What does a binder meet when it settles on this target? Mostly a helix and a neighboring loop lined with acidic side chains, and beside them the edges of strands that offer a smaller, partly greasy patch. The target is the DUF7344 domain-containing protein from Halobacteria, and the binder is a minibinder of 89 residues. Every structure and every outcome described here is computed; none has been measured.

Target sequence: MDHQQQTNPDTTNELLTLLSDEYRRATIAYFRDSSESVSSLEDIADELCEEDQSEADRIAVQLHHSILPRLADSGVVNYDTKTNTAQYRGHSELEAMLDGIQHASQ

Starting design: LSRRAARRLRRARRNPRRGLRAAAGRIIFLMEQGPEAVTESQMRELEEEVELLRELKRRNPDDPEGRAVVERIERDFERFRAAWRALRA

Look first at the target's acids: Glu36 in a loop, then Glu42, Asp43, Asp46 and Glu47 along a helix. In the starting model, the binder's first helix turns Arg4, Arg7, Arg8 and Arg11 toward them. The binder's second helix adds Arg18, Arg21 and Arg26, then runs on to the target's strands. There Phe29 packs against Val38, Asp80, Thr85 and Gln87, Ile28 packs against Thr83, and the backbone of Gly25 hydrogen-bonds to Thr85. This starting design is the first current lead.

## Trial 1: positions 8 and 29

Does p.Arg8Lys/p.Phe29Gln improve binding to the target?

Prediction: No, it makes binding worse, and the current lead stays. In that lead, the binder's Arg8 forms salt bridges with target Glu36 and Asp43, while Phe29 packs on the strand patch. Neither replacement is placed reliably by the model. Lysine keeps the positive charge but glutamine gives up an aromatic ring, so the second edit may be the costlier one. The pair alone cannot settle that.

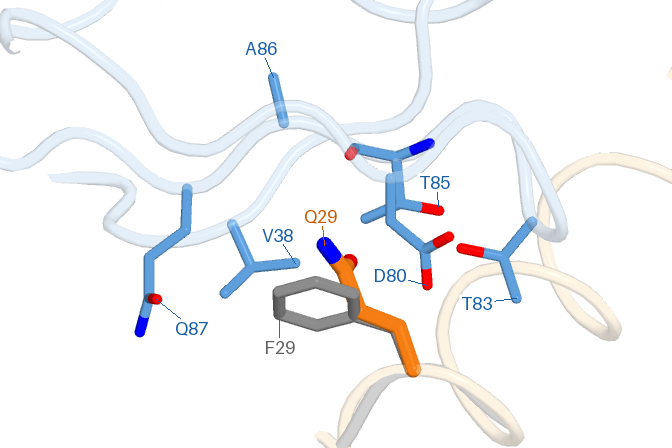
Edit p.Phe29Gln laid onto the earlier design's pose, with the old side chain gray, the new one orange and target residues, including Val38, Asp80, Thr85 and Gln87, blue. In every panel, a dashed line is a polar contact in that particular model; the text goes by what most predictions agree on, which may be fewer bonds.

## Trial 2: position 29

Would the p.Phe29Gln variant, on its own, hurt the binder's grip on the target?

Prediction: Yes, it would weaken binding. The current lead is unchanged. Phe29 lies against Val38, Asp80, Thr85 and Gln87 of the target, and the model gives no trustworthy position for Gln29. A likely reason is polarity: glutamine is a poor substitute for a greasy aromatic ring here. This edit is enough by itself to lower the prediction, though it does not tell us what Lys8 contributed in the previous trial.

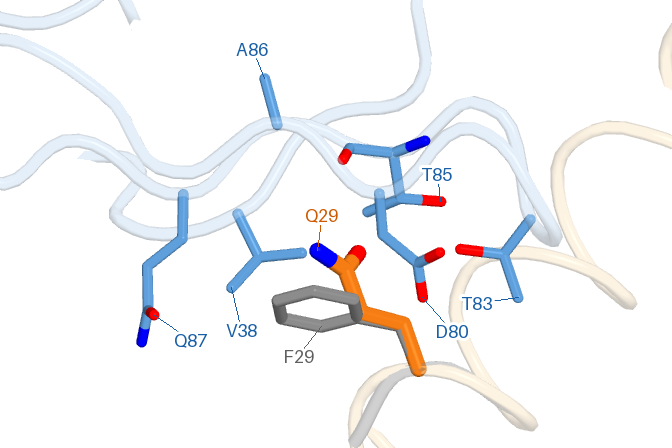
Edit p.Phe29Gln laid onto the earlier design's pose, near target Val38, Asp80, Thr85 and Gln87.

## Trial 3: positions 22 and 27

Is binding lost with p.Ala22Arg/p.Ile27Ala?

Prediction: Yes, binding declines, and the lead is kept. Ala22, on the binder's second helix, makes only light contact with target Ser40, Glu42 and Asp43. Ile27 has no lasting contact with the target at all. Once edited, neither side chain has a dependable place in the model. You might expect an arginine to welcome those acids, but its bulk may not suit a spot that held alanine. The loss of Ile27 could matter too, and this trial cannot separate them.

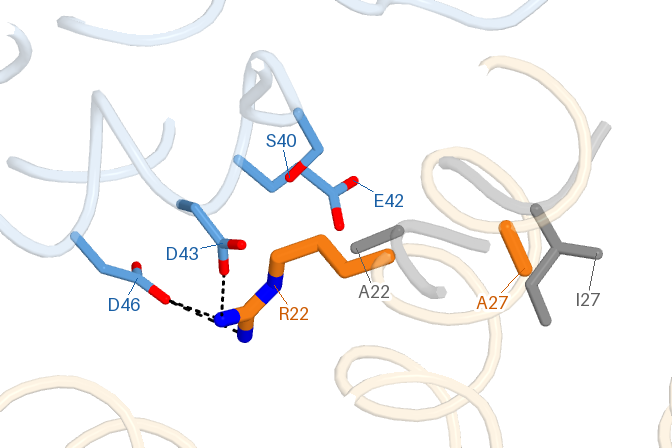
Edits p.Ala22Arg and p.Ile27Ala near target Ser40, Glu42, Asp43 and Asp46.

## Trial 4: position 25

Is the p.Gly25Met variant worse at binding than the current lead?

Prediction: Yes, worse, so the lead does not change. Gly25 has no side chain, and its backbone hydrogen-bonds to target Thr85. The model cannot settle where Met25 goes, so that bond can no longer be counted on. The simplest inference is size: a long side chain may crowd a place where the two proteins come close.

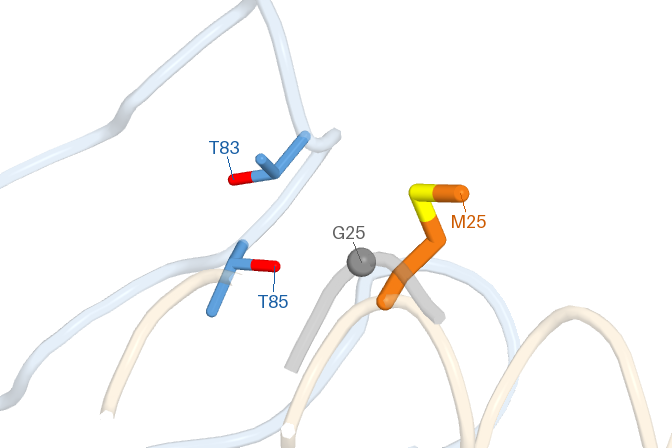
Edit p.Gly25Met near target Thr83 and Thr85.

## Trial 5: position 29

Does p.Phe29Leu improve binding to the target?

Prediction: No, it makes binding worse, and the lead remains. This edit keeps the side chain greasy, which makes it a useful companion to glutamine. Phe29 packs on target Val38, Asp80, Thr85 and Gln87; Leu29 is left without a reliable pose. Since leucine is smaller and has no ring, the patch seems to favor aromatic bulk, not just any greasy side chain.

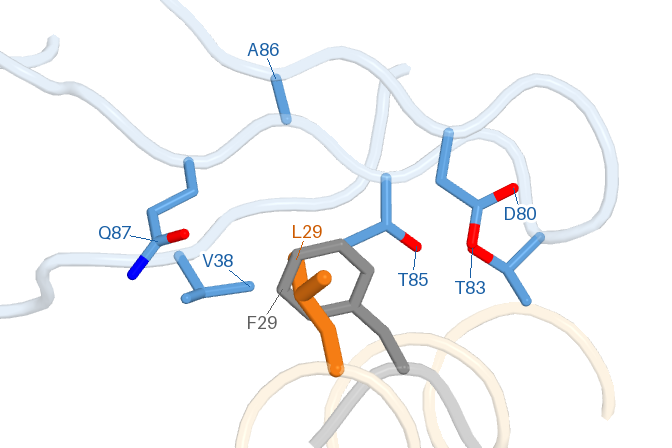
Edit p.Phe29Leu near target Val38, Asp80, Thr85 and Gln87.

## Trial 6: position 30

Would the p.Leu30Ile variant hurt the binder's grip on the target?

Prediction: Yes, it would weaken binding. The lead carries on as before. Leucine and isoleucine are equally greasy and contain the same atoms, differently branched. In the lead, Leu30 only grazes target Val38, and the model is unsure where Ile30 sits. So slight a contact does not explain the drop; the change of shape may matter, but the contacts do not show how.

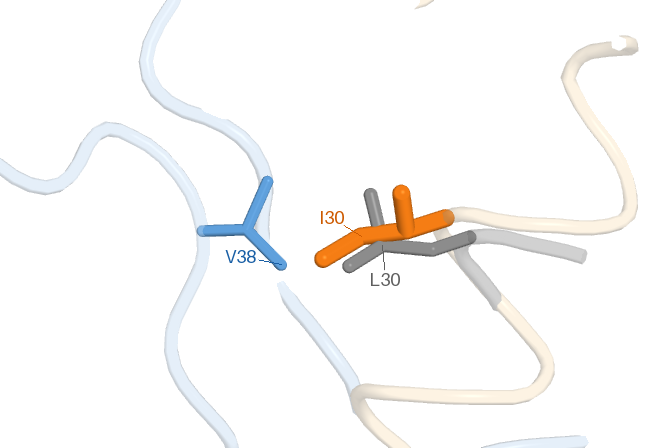
Edit p.Leu30Ile near target Val38.

## Trial 7: positions 8 and 26

Is binding lost with p.Arg8Gln/p.Arg26Leu?

Prediction: No, it's preserved, at about the level of the lead, which stays in place. Arg8 gives up its salt bridges with target Glu36 and Asp43, but Gln8 hydrogen-bonds to Asp43 and packs on it. Arg26 loses a salt bridge with Asp43 and a hydrogen bond to Ser40, while Leu26 packs on Val38 and Ser39. Nearby, the binder's Arg11 trades its salt bridge with Glu47 for one with Asp43 and packs on Glu42, and the binder's Glu45 comes close to Glu36, a pairing of like charges. Gains and losses may roughly cancel, but the two edits are not separated.

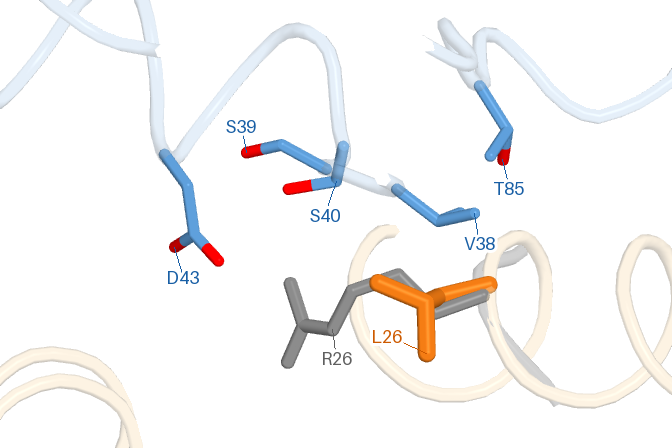
Edit p.Arg26Leu near target Val38, Ser39, Ser40, Asp43 and Thr85.

## Trial 8: position 25

Is the p.Gly25Arg variant worse at binding than the current lead?

Prediction: Yes, worse, and the lead holds its place. The starting point is again Gly25, with its backbone hydrogen bond to target Thr85, and again the new side chain has no dependable position. Arginine is charged and methionine is not, yet both are predicted to do harm. What they share is length, which fits the idea that this position needs to stay small.

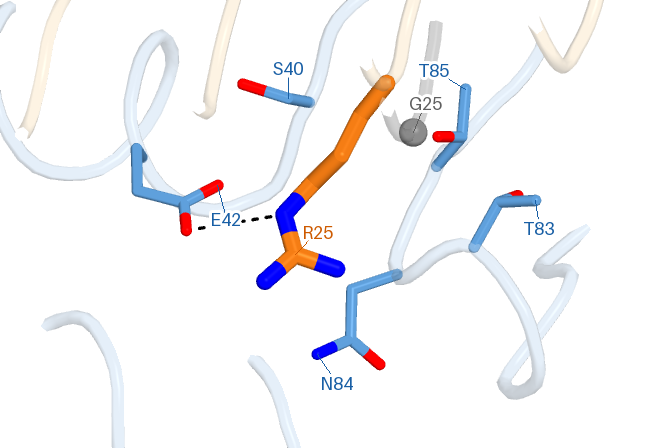
Edit p.Gly25Arg near target Ser40, Glu42, Thr83, Asn84 and Thr85.

## Trial 9: position 8

Does p.Arg8Tyr improve binding to the target?

Prediction: Yes. The variant becomes the current lead. That may surprise you, because Arg8 had salt bridges with target Glu36 and Asp43, whereas Tyr8 merely brushes Asp43. Look at the neighbors, though: the binder's Arg4 and Arg7 both gain salt bridges with Asp43. Arg11 now packs on Glu42 instead of Asp46 and loses its salt bridge with Glu47, and Arg26 no longer packs on Ser39. One plausible reading is that tyrosine, having no positive charge, leaves Asp43 free for the arginines around it.

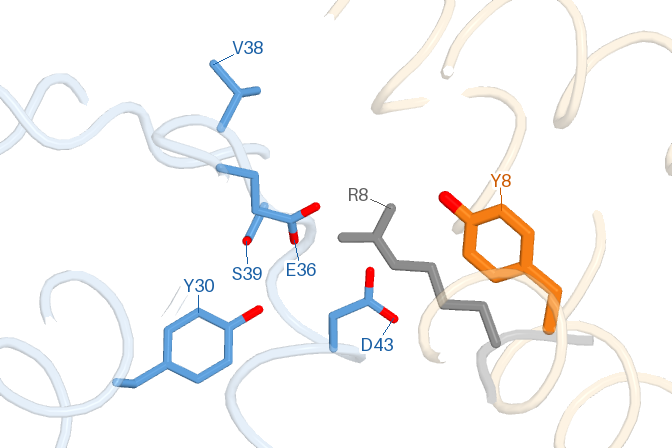
Edit p.Arg8Tyr near target Tyr30, Glu36, Val38, Ser39 and Asp43.

## Trial 10: position 32

Would the p.Glu32Asp variant hurt the binder's grip on the target?

Prediction: No, binding should hold steady, and the Tyr8 design remains the lead. Glu32, near the target's strands, sits close to Asp80, where two negative charges face each other. Asp32 is shorter and has no lasting contact with the target. Easing that repulsion might have been expected to help, but its effect here seems small.

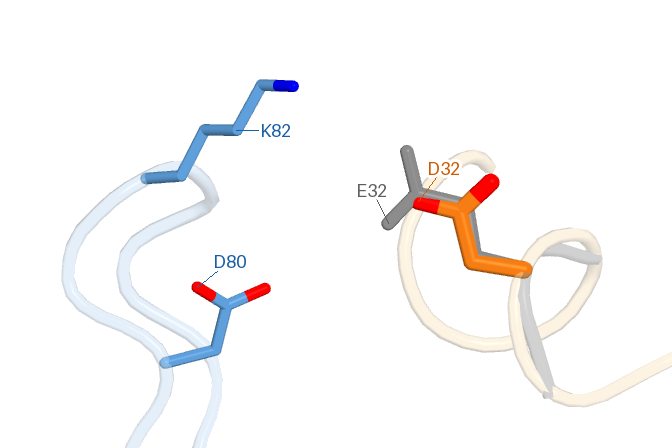
Edit p.Glu32Asp near target Asp80 and Lys82.

## Trial 11: position 28

Is binding lost with p.Ile28Ser?

Prediction: No, it's preserved, with no change of lead. Ile28 packs on target Thr83, while the small, polar Ser28 scarcely reaches it. The binder's Arg14 also loses a hydrogen bond to target Gln53. Despite this, the prediction hardly moves, so the packing on Thr83 probably contributes little.

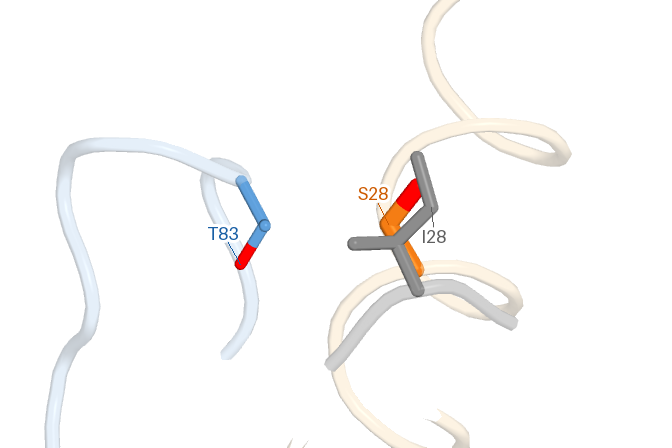
Edit p.Ile28Ser near target Thr83.

## Trial 12: positions 4 and 10

Is the p.Arg4Lys/p.Arg10Glu variant worse at binding than the current lead?

Prediction: No, they're comparable, and the lead is retained. Arg4 packs on target Glu36 and forms salt bridges with Glu36 and Asp43; Lys4 keeps only a faint contact with Asp43. Position 10 has no lasting contact before or after. Arg7 loses its salt bridge with Asp43, and Arg14 its hydrogen bond to Gln53. Those losses would suggest a decline that the prediction does not show. Perhaps the positive charge kept by lysine is enough, but the paired edit leaves this open.

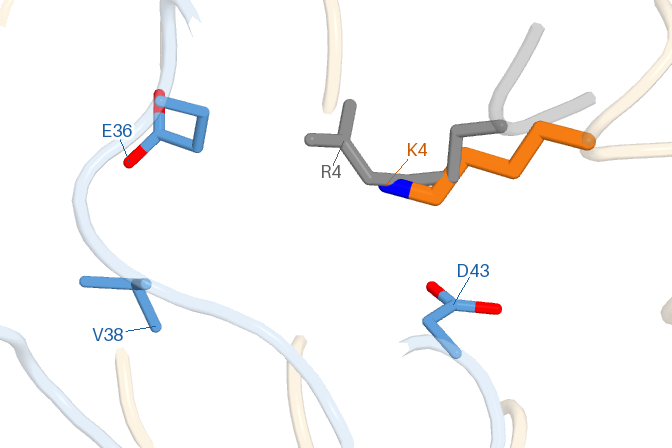
Edit p.Arg4Lys near target Glu36, Val38 and Asp43.

## Trial 13: position 22

Does p.Ala22Ser improve binding to the target?

Prediction: No, it's roughly neutral, so the lead is not replaced. In this lead Ala22 packs on target Glu42. Ser22 still does, and adds a hydrogen bond to it, while Arg14 loses its hydrogen bond to Gln53. Serine is nearly as small as alanine, which may be why it is tolerated. The added bond brings no predicted gain.

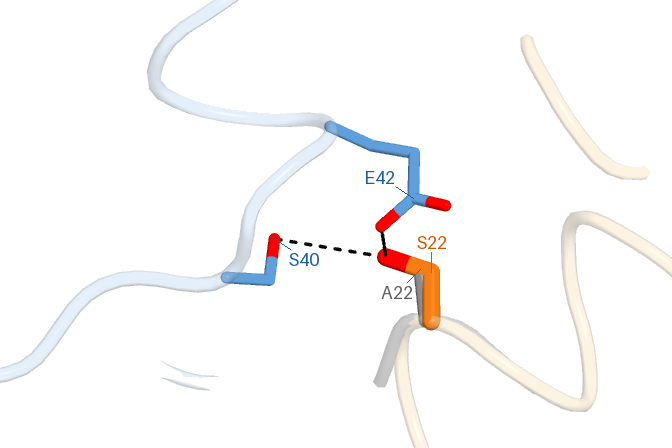
Edit p.Ala22Ser near target Ser40 and Glu42.

## Trial 14: position 4

Would the p.Arg4Asn variant hurt the binder's grip on the target?

Prediction: Yes, it would weaken binding by a large margin. The lead is untouched. Arg4 packs on target Glu36 and forms salt bridges with Glu36 and Asp43, while Asn4 cannot be placed with confidence. Asparagine is short and uncharged, so it cannot replace those salt bridges. Set beside the lysine variant, this suggests that positive charge is what counts here.

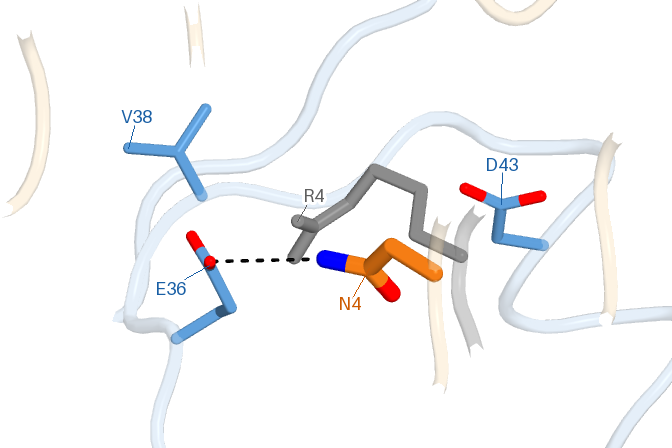
Edit p.Arg4Asn near target Glu36, Val38 and Asp43.

## Trial 15: positions 4 and 10

Is binding lost with p.Arg4Asn/p.Arg10Asn?

Prediction: Yes, binding declines, plainly though not as steeply as with Asn4 alone, and the lead survives. Arg4 again gives up its salt bridges with target Glu36 and Asp43. Arg10 had no lasting contact to lose, and neither asparagine has a reliable pose. The missing charge at position 4 is a sufficient reason for the decline; the contacts do not explain why the double edit fares less badly.

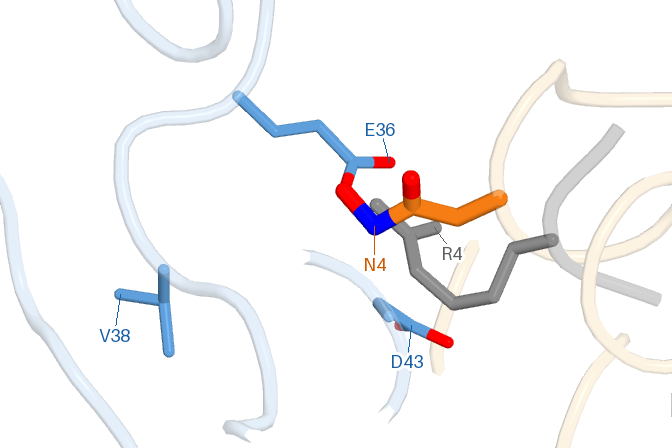
Edit p.Arg4Asn, from the double edit, near target Glu36, Val38 and Asp43.

## Trial 16: position 45

Is the p.Glu45Ser variant worse at binding than the current lead?

Prediction: No, it's better, and it takes over as the current lead. Glu45, on the binder's third helix, sits close to target Glu36, negative against negative. Ser45 is uncharged and touches Glu36 only lightly. Elsewhere, the binder's Arg3 gains a salt bridge with Glu47, and Arg26 packs on Val38. Removing a repulsion beside Glu36 is the likely reason.

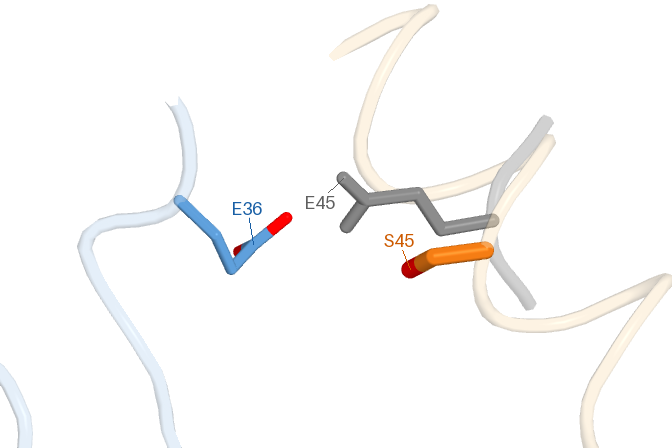
Edit p.Glu45Ser near target Glu36.

## Trial 17: positions 8 and 12

Does p.Tyr8Arg/p.Ala12Leu improve binding to the target?

Prediction: Yes, and the variant becomes the current lead. Tyr8 only brushed target Asp43; Arg8 forms salt bridges with Glu36 and Asp43 and packs on Asp43. Arg4 shifts, losing its own bridge to Asp43 but packing on Tyr30 and hydrogen-bonding to Ser34. Arg18 gains a salt bridge with Asp46, and Arg7 loses one with Glu47. Position 12 has no lasting contact either way. The restored charge at position 8 may help, but Leu12 arrives with it, so the credit cannot be divided.

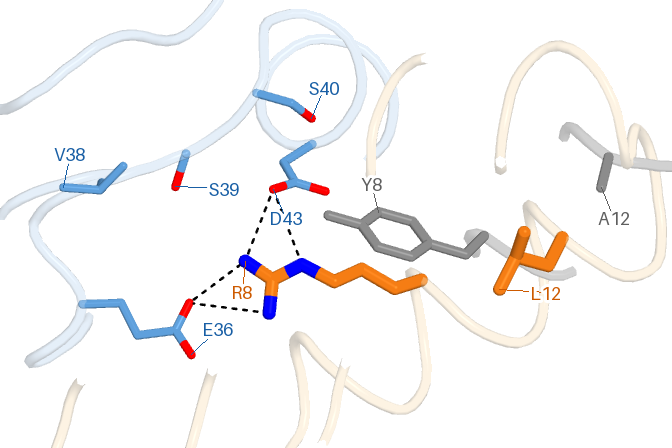
Edits p.Tyr8Arg and p.Ala12Leu near target Glu36, Val38, Ser39, Ser40 and Asp43.

## The final lead

The last lead is also the best design overall, predicted to bind far better than the starting one. With Arg8 restored, it differs from the start only by Leu12 and Ser45.

Final design: LSRRAARRLRRLRRNPRRGLRAAAGRIIFLMEQGPEAVTESQMRSLEEEVELLRELKRRNPDDPEGRAVVERIERDFERFRAAWRALRA

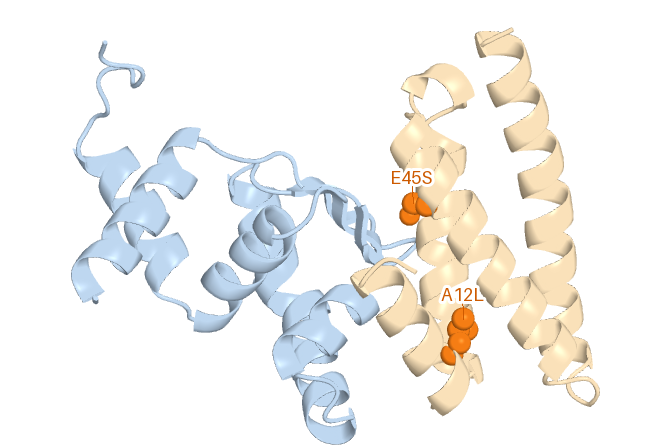
The whole final complex, with the target pale blue, the binder pale orange and the side chains that differ from the start shown as orange spheres.

## What this target wants from a binder

What, then, do the predictions favor? Above all, positive charge facing the target's acids. In the final model, Arg3, Arg4, Arg7, Arg8, Arg10, Arg11, Arg18 and Arg26 all form salt bridges with them. Position 4 is the best tested: asparagine is predicted to be costly, while lysine, tried alongside another edit, holds steady. Position 8 is more forgiving, since both tyrosine and arginine appear in leads, each in a different setting.

On the strand side, the predictions favor phenylalanine at 29 over leucine or glutamine, and leucine at 30 over isoleucine. Position 25 is best left as glycine, since both long side chains tried there do harm. Position 22 accepts serine; arginine there looks risky, though it was only tried together with a change at 27. Position 28 tolerates serine.

What should be avoided? A negative charge beside target Glu36, as the edit at 45 suggests. The same caution is weaker near Asp80, where shortening the acid at 32 changes little and a neutral side chain remains untried. Leucine at 12 belongs to the best design, but its own share is unknown.